The target is an ECF-subfamily sigma-24 subunit of RNA polymerase from Porphyromonas, or possibly one domain of it: MDGATFIQTYVPLRPTILQVCMALLSNEMEAEDVTQDVLIKLWEQRDHLEEVASPKAYAIRIARNKCIDTLRAPAQRLRNAEEPTELEMPLVTTTPQEQLIAKEQLARIDDWVATLPEQQQEVWRLRQEMMLTNDETAQRMGLKEVTVRSMISRLRKEARALFADMKP

The starting design is an 87-residue minibinder: GERRLGEFAERLKRIIRRRLKRRSPELEEEVERILRTSDSVESVVEELVKLADKPSSRAGVLIAEIAHAILQAANRGESDEEVVRRI

A model of the two together, with the target as the first chain:
């Protein structure tokens, strides 16, 4: 993805990303820092963003994951609060309509991923949701890097074809 | 139709200089060159996009944010004060 396309696609998501981070973090300065880190991460990986089915849903997922990591890093007294619960971290946007659209987009992608073979689900999670490299993913899964690269390339093409209607 | 840079020139220079000096002072000279040599909003944005591909990821994102704000303000006919608030 070239710089002009990134400017028109992902830079406008900054307010949405910040709102998600503000809802998950109680500190405005931390929320601003995480928001900037999300945009930096997206910028660094922009060559792989053309295959993303929903830029908004993707950015929100990265923001949520980074906020969760921020909450878990500093305090042992919060360890029990970080344990899995039935309550999910909230997906927060500027308006109720935006919240509904983002939730529906994430749900459609999650439903499709759940139909994949387990190995492909894990490749998708590590590469697409956690943004590990092909080499890091291959090491974690005990696969060859070329195998991971082939799998994610095919999955991204399939996702783009299935969810082409999510982008405005 | 290209949108004219003249009515934004001095305020754009001031805004961009302040933002880059705080976050990426090493790029200030390159941005000043672009502002001095470009005669339209579209030309400034195009040159900023090219510049954004060269520096560190942090500086590149900052430049992309500035280019978006300039383009948005030009498309909406915003005043210089409104542009400052967005940047």
């Amino acid at each position: 993805m070239d710089g002009a396309t990134f400017i028109q696609t992902y830079v406008p998501l900054r307010p949405t990303i910040l709102q998600v981070c503000m809802a998950l973090l109680s500190n405005e300065m931390e929320a601003e820092d995480v928001t900037q880190d999300v945009l930096i991460k997206l910028w660094e990986q922009r060559d792989h963003l053309e295959e993303v089915a929903s830029p908004k849903a993707y950015a929100i997922r990265i923001a949520r994951n980074k906020c969760i990591d921020t909450l878990r890093a500093p305090a042992q007294r919060l360890r029990n609060a970080e344990e899995p619960t039935e309550l999910e971290m909230p997906l927060v946007t500027t308006t109720p309509q935006e919240q509904l659209i983002a939730k529906e987009q994430l749900a459609r992608i999650d439903d499709w991923v759940a139909t994949l073979p387990e190995q492909q689900q894990e490749v998708w999670r590590l590469r697409q949701e956690m943004m590990l490299t092909n080499d890091e993913t291959a090491q974690r899964m005990g696969l060859k890097e070329v195998t991971v690269r082939s799998m994610i390339s095919r999955l991204r093409k399939e996702a783009r074809a299935l969810f082409a209607d999510m982008k405005p | 139709g290209e949108r004219r840079l003249g009515e934004f020139a001095e305020r754009l220079k001031r805004i961009i200089r302040r933002r880059l000096k705080r976050r990426s002072p090493e790029l200030e000279e390159e941005v000043e060159r672009i502002l001095r040599t470009s005669d339209s909003v579209e030309s400034v944005v195009e040159e900023l996009v090219k510049l954004a591909d060269k520096p560190s990821s942090r500086a590149g994102v900052l430049i992309a944010e500035i280019a978006h704000a300039i383009l948005q303000a030009a498309n909406r006919g915003e005043s210089d004060e409104e542009v400052v608030r967005r940047i």

The site is a largely helical surface where the target's hydrophobic I7, V11, L39, I40 and W43 lie alongside its charged R14, E44 and R46. The binder meets it with V49, A52 and D53 on helix 3, and S57, R58, V61, A64, E65 and H68 on helix 4. All structures and effects on binding here are computed, not measured. Each round mutates the baseline, meaning the best design so far.

Round 1 introduces R17->Y/V49->A/E65->Q, and the complex is predicted to be far more stable. Binder position 65 trades a salt bridge with target R14 for a hydrogen bond to target Q36, a natural partner for another amide. The smaller A49 still rests against the target's G3 and A4, and position 17 makes no lasting contact. Elsewhere, binder R58 gains a salt bridge to target D37, and binder A67 meets target I7. The credit cannot be divided, and all three mutations enter the baseline.

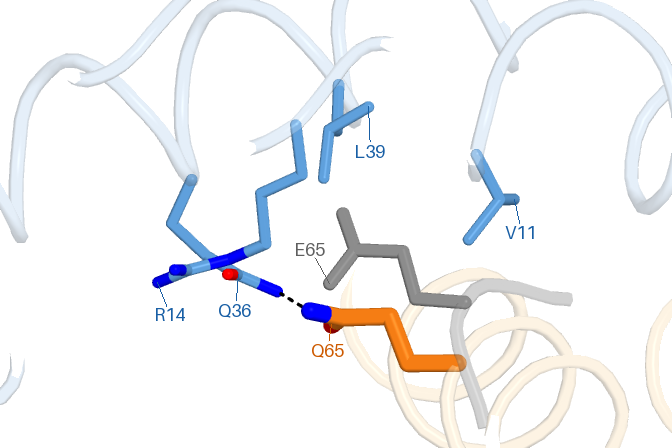
E65->Q near target R14 and Q36, with the old binder overlaid on the new pose (old side chain gray, new orange, target residues blue). Throughout, dashed lines are the polar contacts of just the one model drawn; the text follows the consensus of the predictions, so the two can differ.

Relative to this baseline, round 2's F8->V/R58->H/A64->S makes the predicted interaction much weaker. Histidine at 58 still touches target I40 but, being shorter and mostly neutral, loses the salt bridge to target D37. Binder position 8 lets go of target L91, serine at 64 puts a hydroxyl against the target's nonpolar I7, and the pose shifts. Any of these could contribute, and none of the mutations is kept.

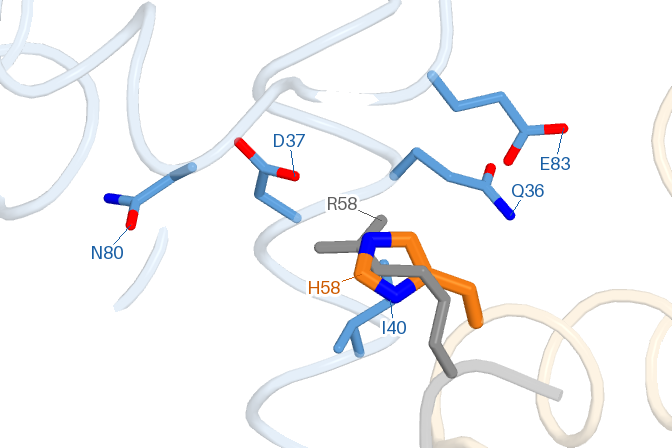
R58->H beside target Q36, D37 and I40.

In round 3's R11->W/L12->F/H68->V variant, the modelled interaction is greatly weakened. In the baseline, binder R11 lies against target M89 and hydrogen-bonds to its backbone, binder L12 grazes target L91, and binder H68 covers target V11 and P12. The variant cannot be placed reliably, so blaming either the added bulk on helix 1 or the shorter residue at 68 is conjecture.

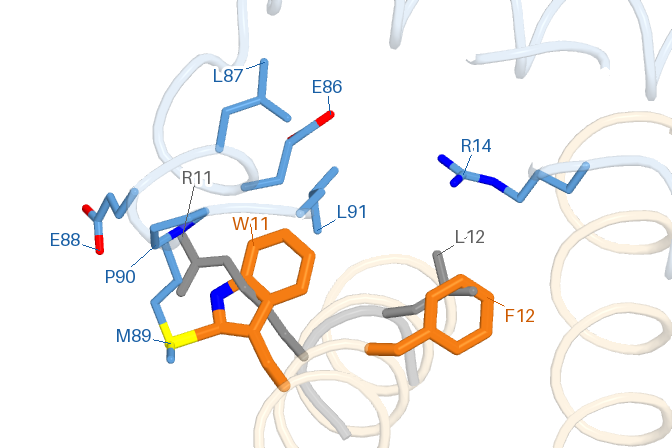
R11->W/L12->F with the target stretch from E86 to L91.

As a binder, round 4's V61->R/A67->V is predicted to be far inferior to the baseline. Binder V61 normally nestles against the target's L39, I40 and W43, while binder A67 touches target I7. No trustworthy pose emerges, but a long, charged arginine is plausibly costly to bury in that hydrophobic cluster.

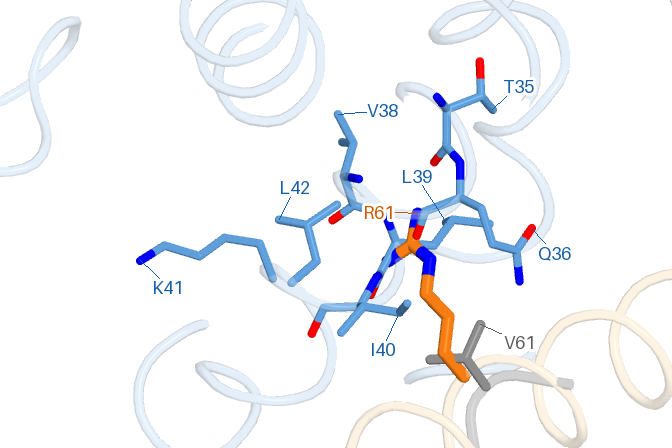
V61->R overlaid on the baseline pose, near target Q36, L39 and I40.

Round 5's S57->N/V61->R also looks, computationally, like a much worse binder. It alters the serine lying against target E44, and again the binding geometry is unresolved. Arginine at 61 is common to this round and the previous one, which strengthens the suspicion against it without isolating it.

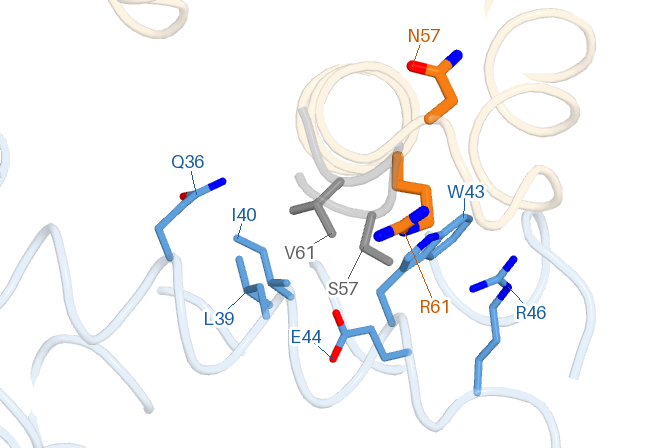
S57->N/V61->R overlaid on the baseline pose, near target I40, W43 and E44.

If the binder acquires R18->N/S57->V/Q65->K, as in round 6, the complex is expected to be far less stable. The mutations remove the arginine that pairs with target E86, the serine beside target E44 and the amide bonded to target Q36. Lysine at 65 might also be repelled by target R14, though there is no dependable pose to check.

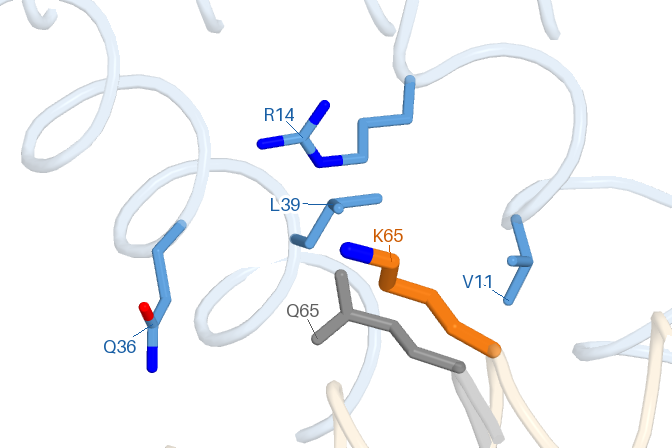
Q65->K with target V11, R14, Q36 and L39.

Compared with the baseline, round 7's I15->F/A49->E/A52->F sharply weakens predicted binding. Binder I15 has no persistent target contact, but A49 sits against the target's G3 and A4, and A52 against its W43. Where a methyl group already reaches the target, larger side chains may not fit. The variant's own contacts are uncertain, and the round 1 design stays.

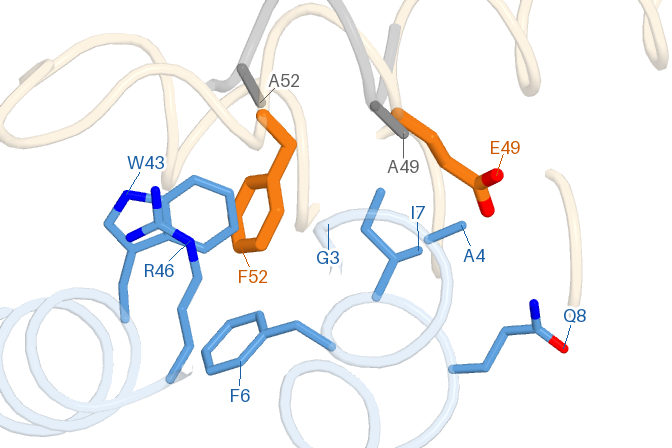
A49->E/A52->F overlaid on the baseline pose, near target G3, A4 and W43.

In round 8's F8->Y/D53->E variant, the computed interaction is strengthened. Glutamate, one methylene longer than aspartate, retains the salt bridge to target R46, leans on target W43 and hydrogen-bonds to the backbone of target G3. Binder position 8 loses its contact with target L91. Extra reach at 53 is an appealing explanation, but the pose also moves and neither mutation is tested alone. Both are carried forward.

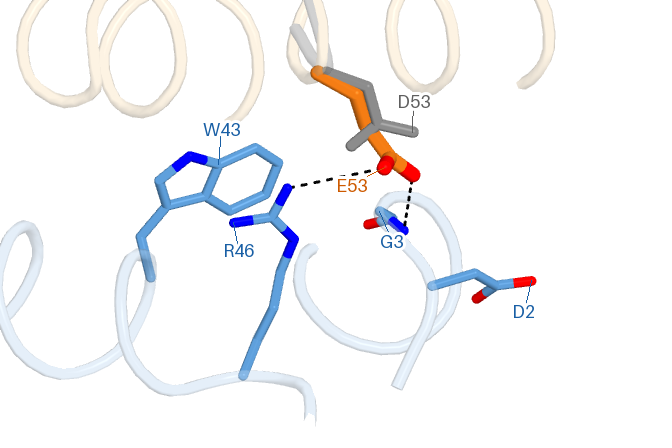
D53->E among target D2, G3, W43 and R46.

For predicted binding, round 9's E53->R/Q65->L/L71->F falls far below the new baseline. It reverses the charge facing target R46, removes the group that hydrogen-bonds to target Q36, and enlarges a residue that only brushes target Q8. Repulsion between the arginines is a reasonable guess, although the variant has no credible placement.

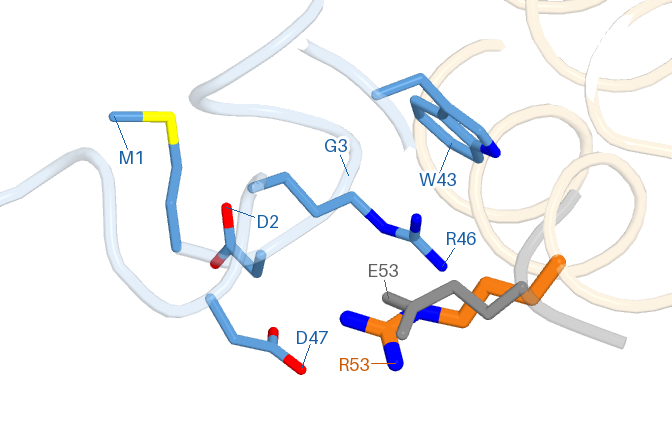
E53->R near target D2, W43 and R46.

Round 10's E53->D/A64->W/Q65->I is modelled as a much poorer binder. Position 53 returns to its shorter acid, isoleucine at 65 cannot hydrogen-bond to target Q36, and a large, rigid indole replaces the methyl touching target I7. Without a reliable structure, crowding and lost polar contacts both remain possible causes.

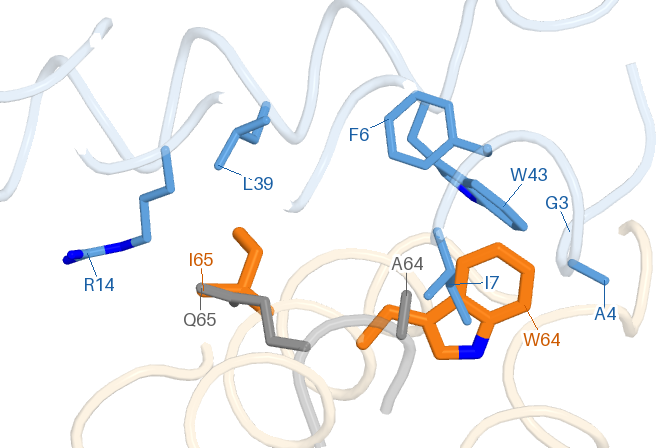
A64->W/Q65->I near target F6, I7, R14 and W43.

With A52->Q/A64->M/Q65->R in round 11, the complex is expected to lose much of its stability. The binder alanines facing target W43 and I7 both grow, and the partner of target Q36 becomes a cation, perhaps uncomfortably near target R14. The new contacts cannot be established, so this says little about any one mutation. The round 8 design remains the baseline.

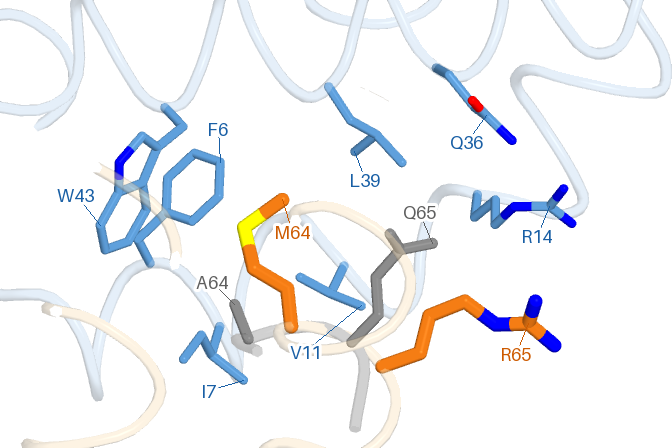
A64->M/Q65->R near target I7, R14, Q36 and W43.

Against that baseline, round 12's S38->A/A64->L/D80->P makes the predicted interaction stronger. Where alanine at 64 reaches only target I7, leucine also meets the target's G3, F6 and W43, suggesting that it fills spare hydrophobic space. Binder H68 regains a contact with target I7 that it lost in round 1. Meanwhile, binder A52 leaves target W43, and binder E53 gives up both its hydrogen bond and its salt bridge. Positions 38, in a binder loop, and 80, on helix 5, make no regular target contact but could help indirectly. All three mutations join the baseline.

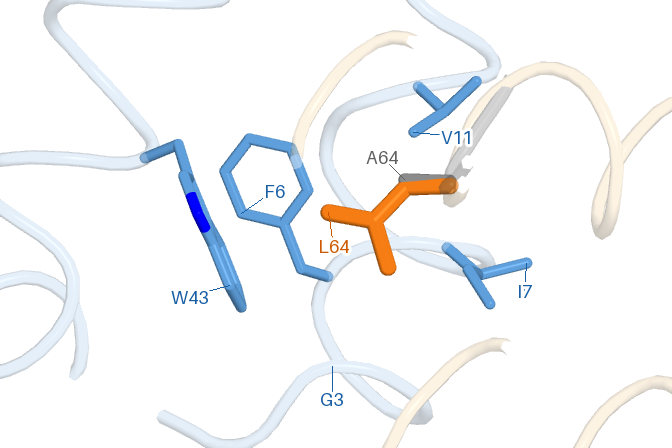
A64->L among target G3, F6, I7 and W43.

In round 13's R58->Q/G60->E/V61->I variant, the computed interaction is severely weakened. Glutamine at 58 loses hold of both D37 and I40 on the target. Glutamate at 60 presses on target W43, which glycine only skims, but brings its negative charge close to target E44. Isoleucine at 61 exchanges target W43 for target Q36, and other contacts rearrange. The lost salt bridge and new repulsion probably outweigh any packing gained, and the baseline holds.

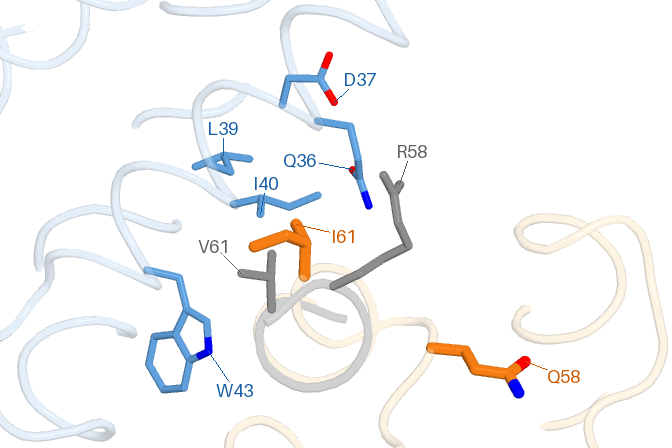
R58->Q/V61->I with target Q36, D37, I40 and W43.

In terms of expected binding, round 14's A49->Y/E53->K/L64->R is far inferior to the baseline. A bulky ring replaces the alanine against target G3 and A4, the charge beside target W43 flips, and arginine replaces the leucine touching target F6 and I7. Crowding and buried charge are plausible problems, but no convincing pose is available to show them.

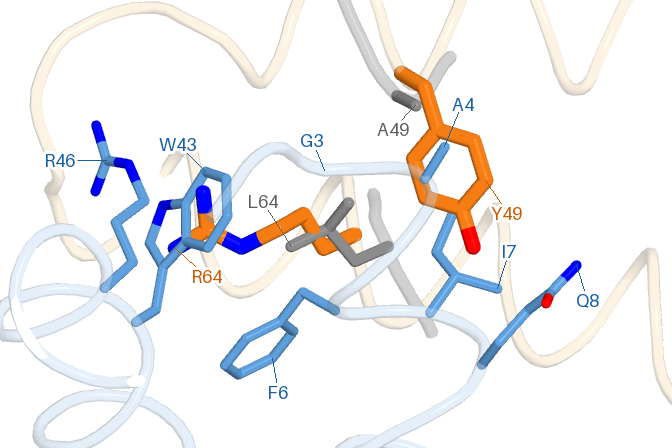
A49->Y/L64->R overlaid on the baseline pose, near target G3, A4, F6 and I7.

Round 15's V61->I/Q65->M/I87->L looks like a much worse binder in the prediction. Isoleucine at 61 keeps valine's partners and adds target F6, while methionine at 65 lies against target R14 and forfeits the hydrogen bond to target Q36. The binder's terminal residue 87 stays uninvolved. The pose shifts: binder S57 gains a hydrogen bond to target E44, but A49 and L64 slip off the target's A4 and G3, respectively. Extra bulk at 61 may disturb the neighbouring fit, since round 13 loses those same contacts. The mutations are discarded.

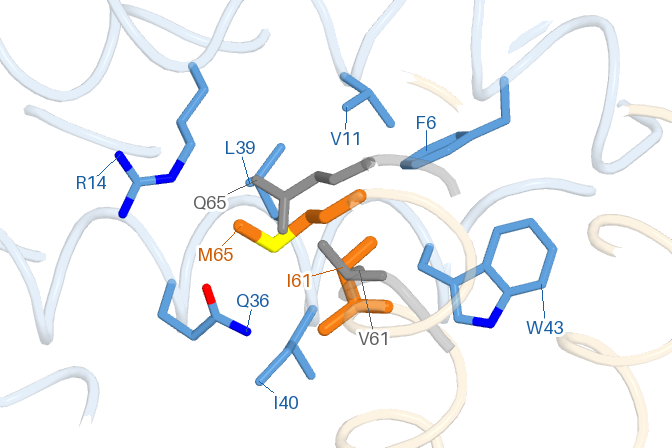
V61->I/Q65->M near target F6, R14 and Q36, with the old binder overlaid on the new pose.

The best design overall comes from round 12 and is predicted to bind far better than the start, with a confidently modelled interface. It carries F8->Y/R17->Y/S38->A/V49->A/D53->E/A64->L/E65->Q/D80->P.

Its sequence is: GERRLGEYAERLKRIIYRRLKRRSPELEEEVERILRTADSVESVVEELAKLAEKPSSRAGVLILQIAHAILQAANRGESPEEVVRRI

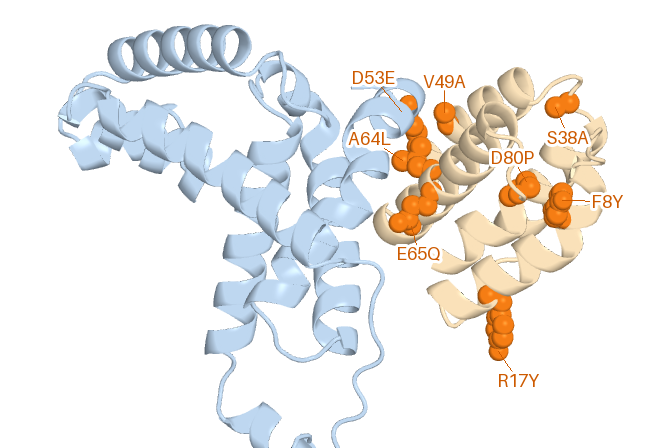
The whole final complex, with the target pale blue, the binder pale orange and side chains that differ from the start as orange spheres.

For this target, the predictions favor an interface carried by binder helix 4, with a closely fitted aliphatic centre: valine at 61 against the target's L39, I40 and W43, and leucine at 64 against its G3, F6, I7 and W43. Binder A67 and H68 extend the cover over target I7, with H68 also reaching target V11 and P12. Around this centre, the favored residues are arginine at 58 for target D37, glutamine at 65 for target Q36, and serine at 57 beside target E44. On helix 3, they are a small alanine at 49 against target G3 and A4, and glutamate at 53 along target W43, whose salt bridge appears dispensable.

The predictions disfavor variants with arginine at 61 or 64, isoleucine at 61, bulk at 49, positive charge at 53, an acid at 60, or replacements for R58 or Q65. Because every mutation arrives with others, each of these preferences is an inference from combinations.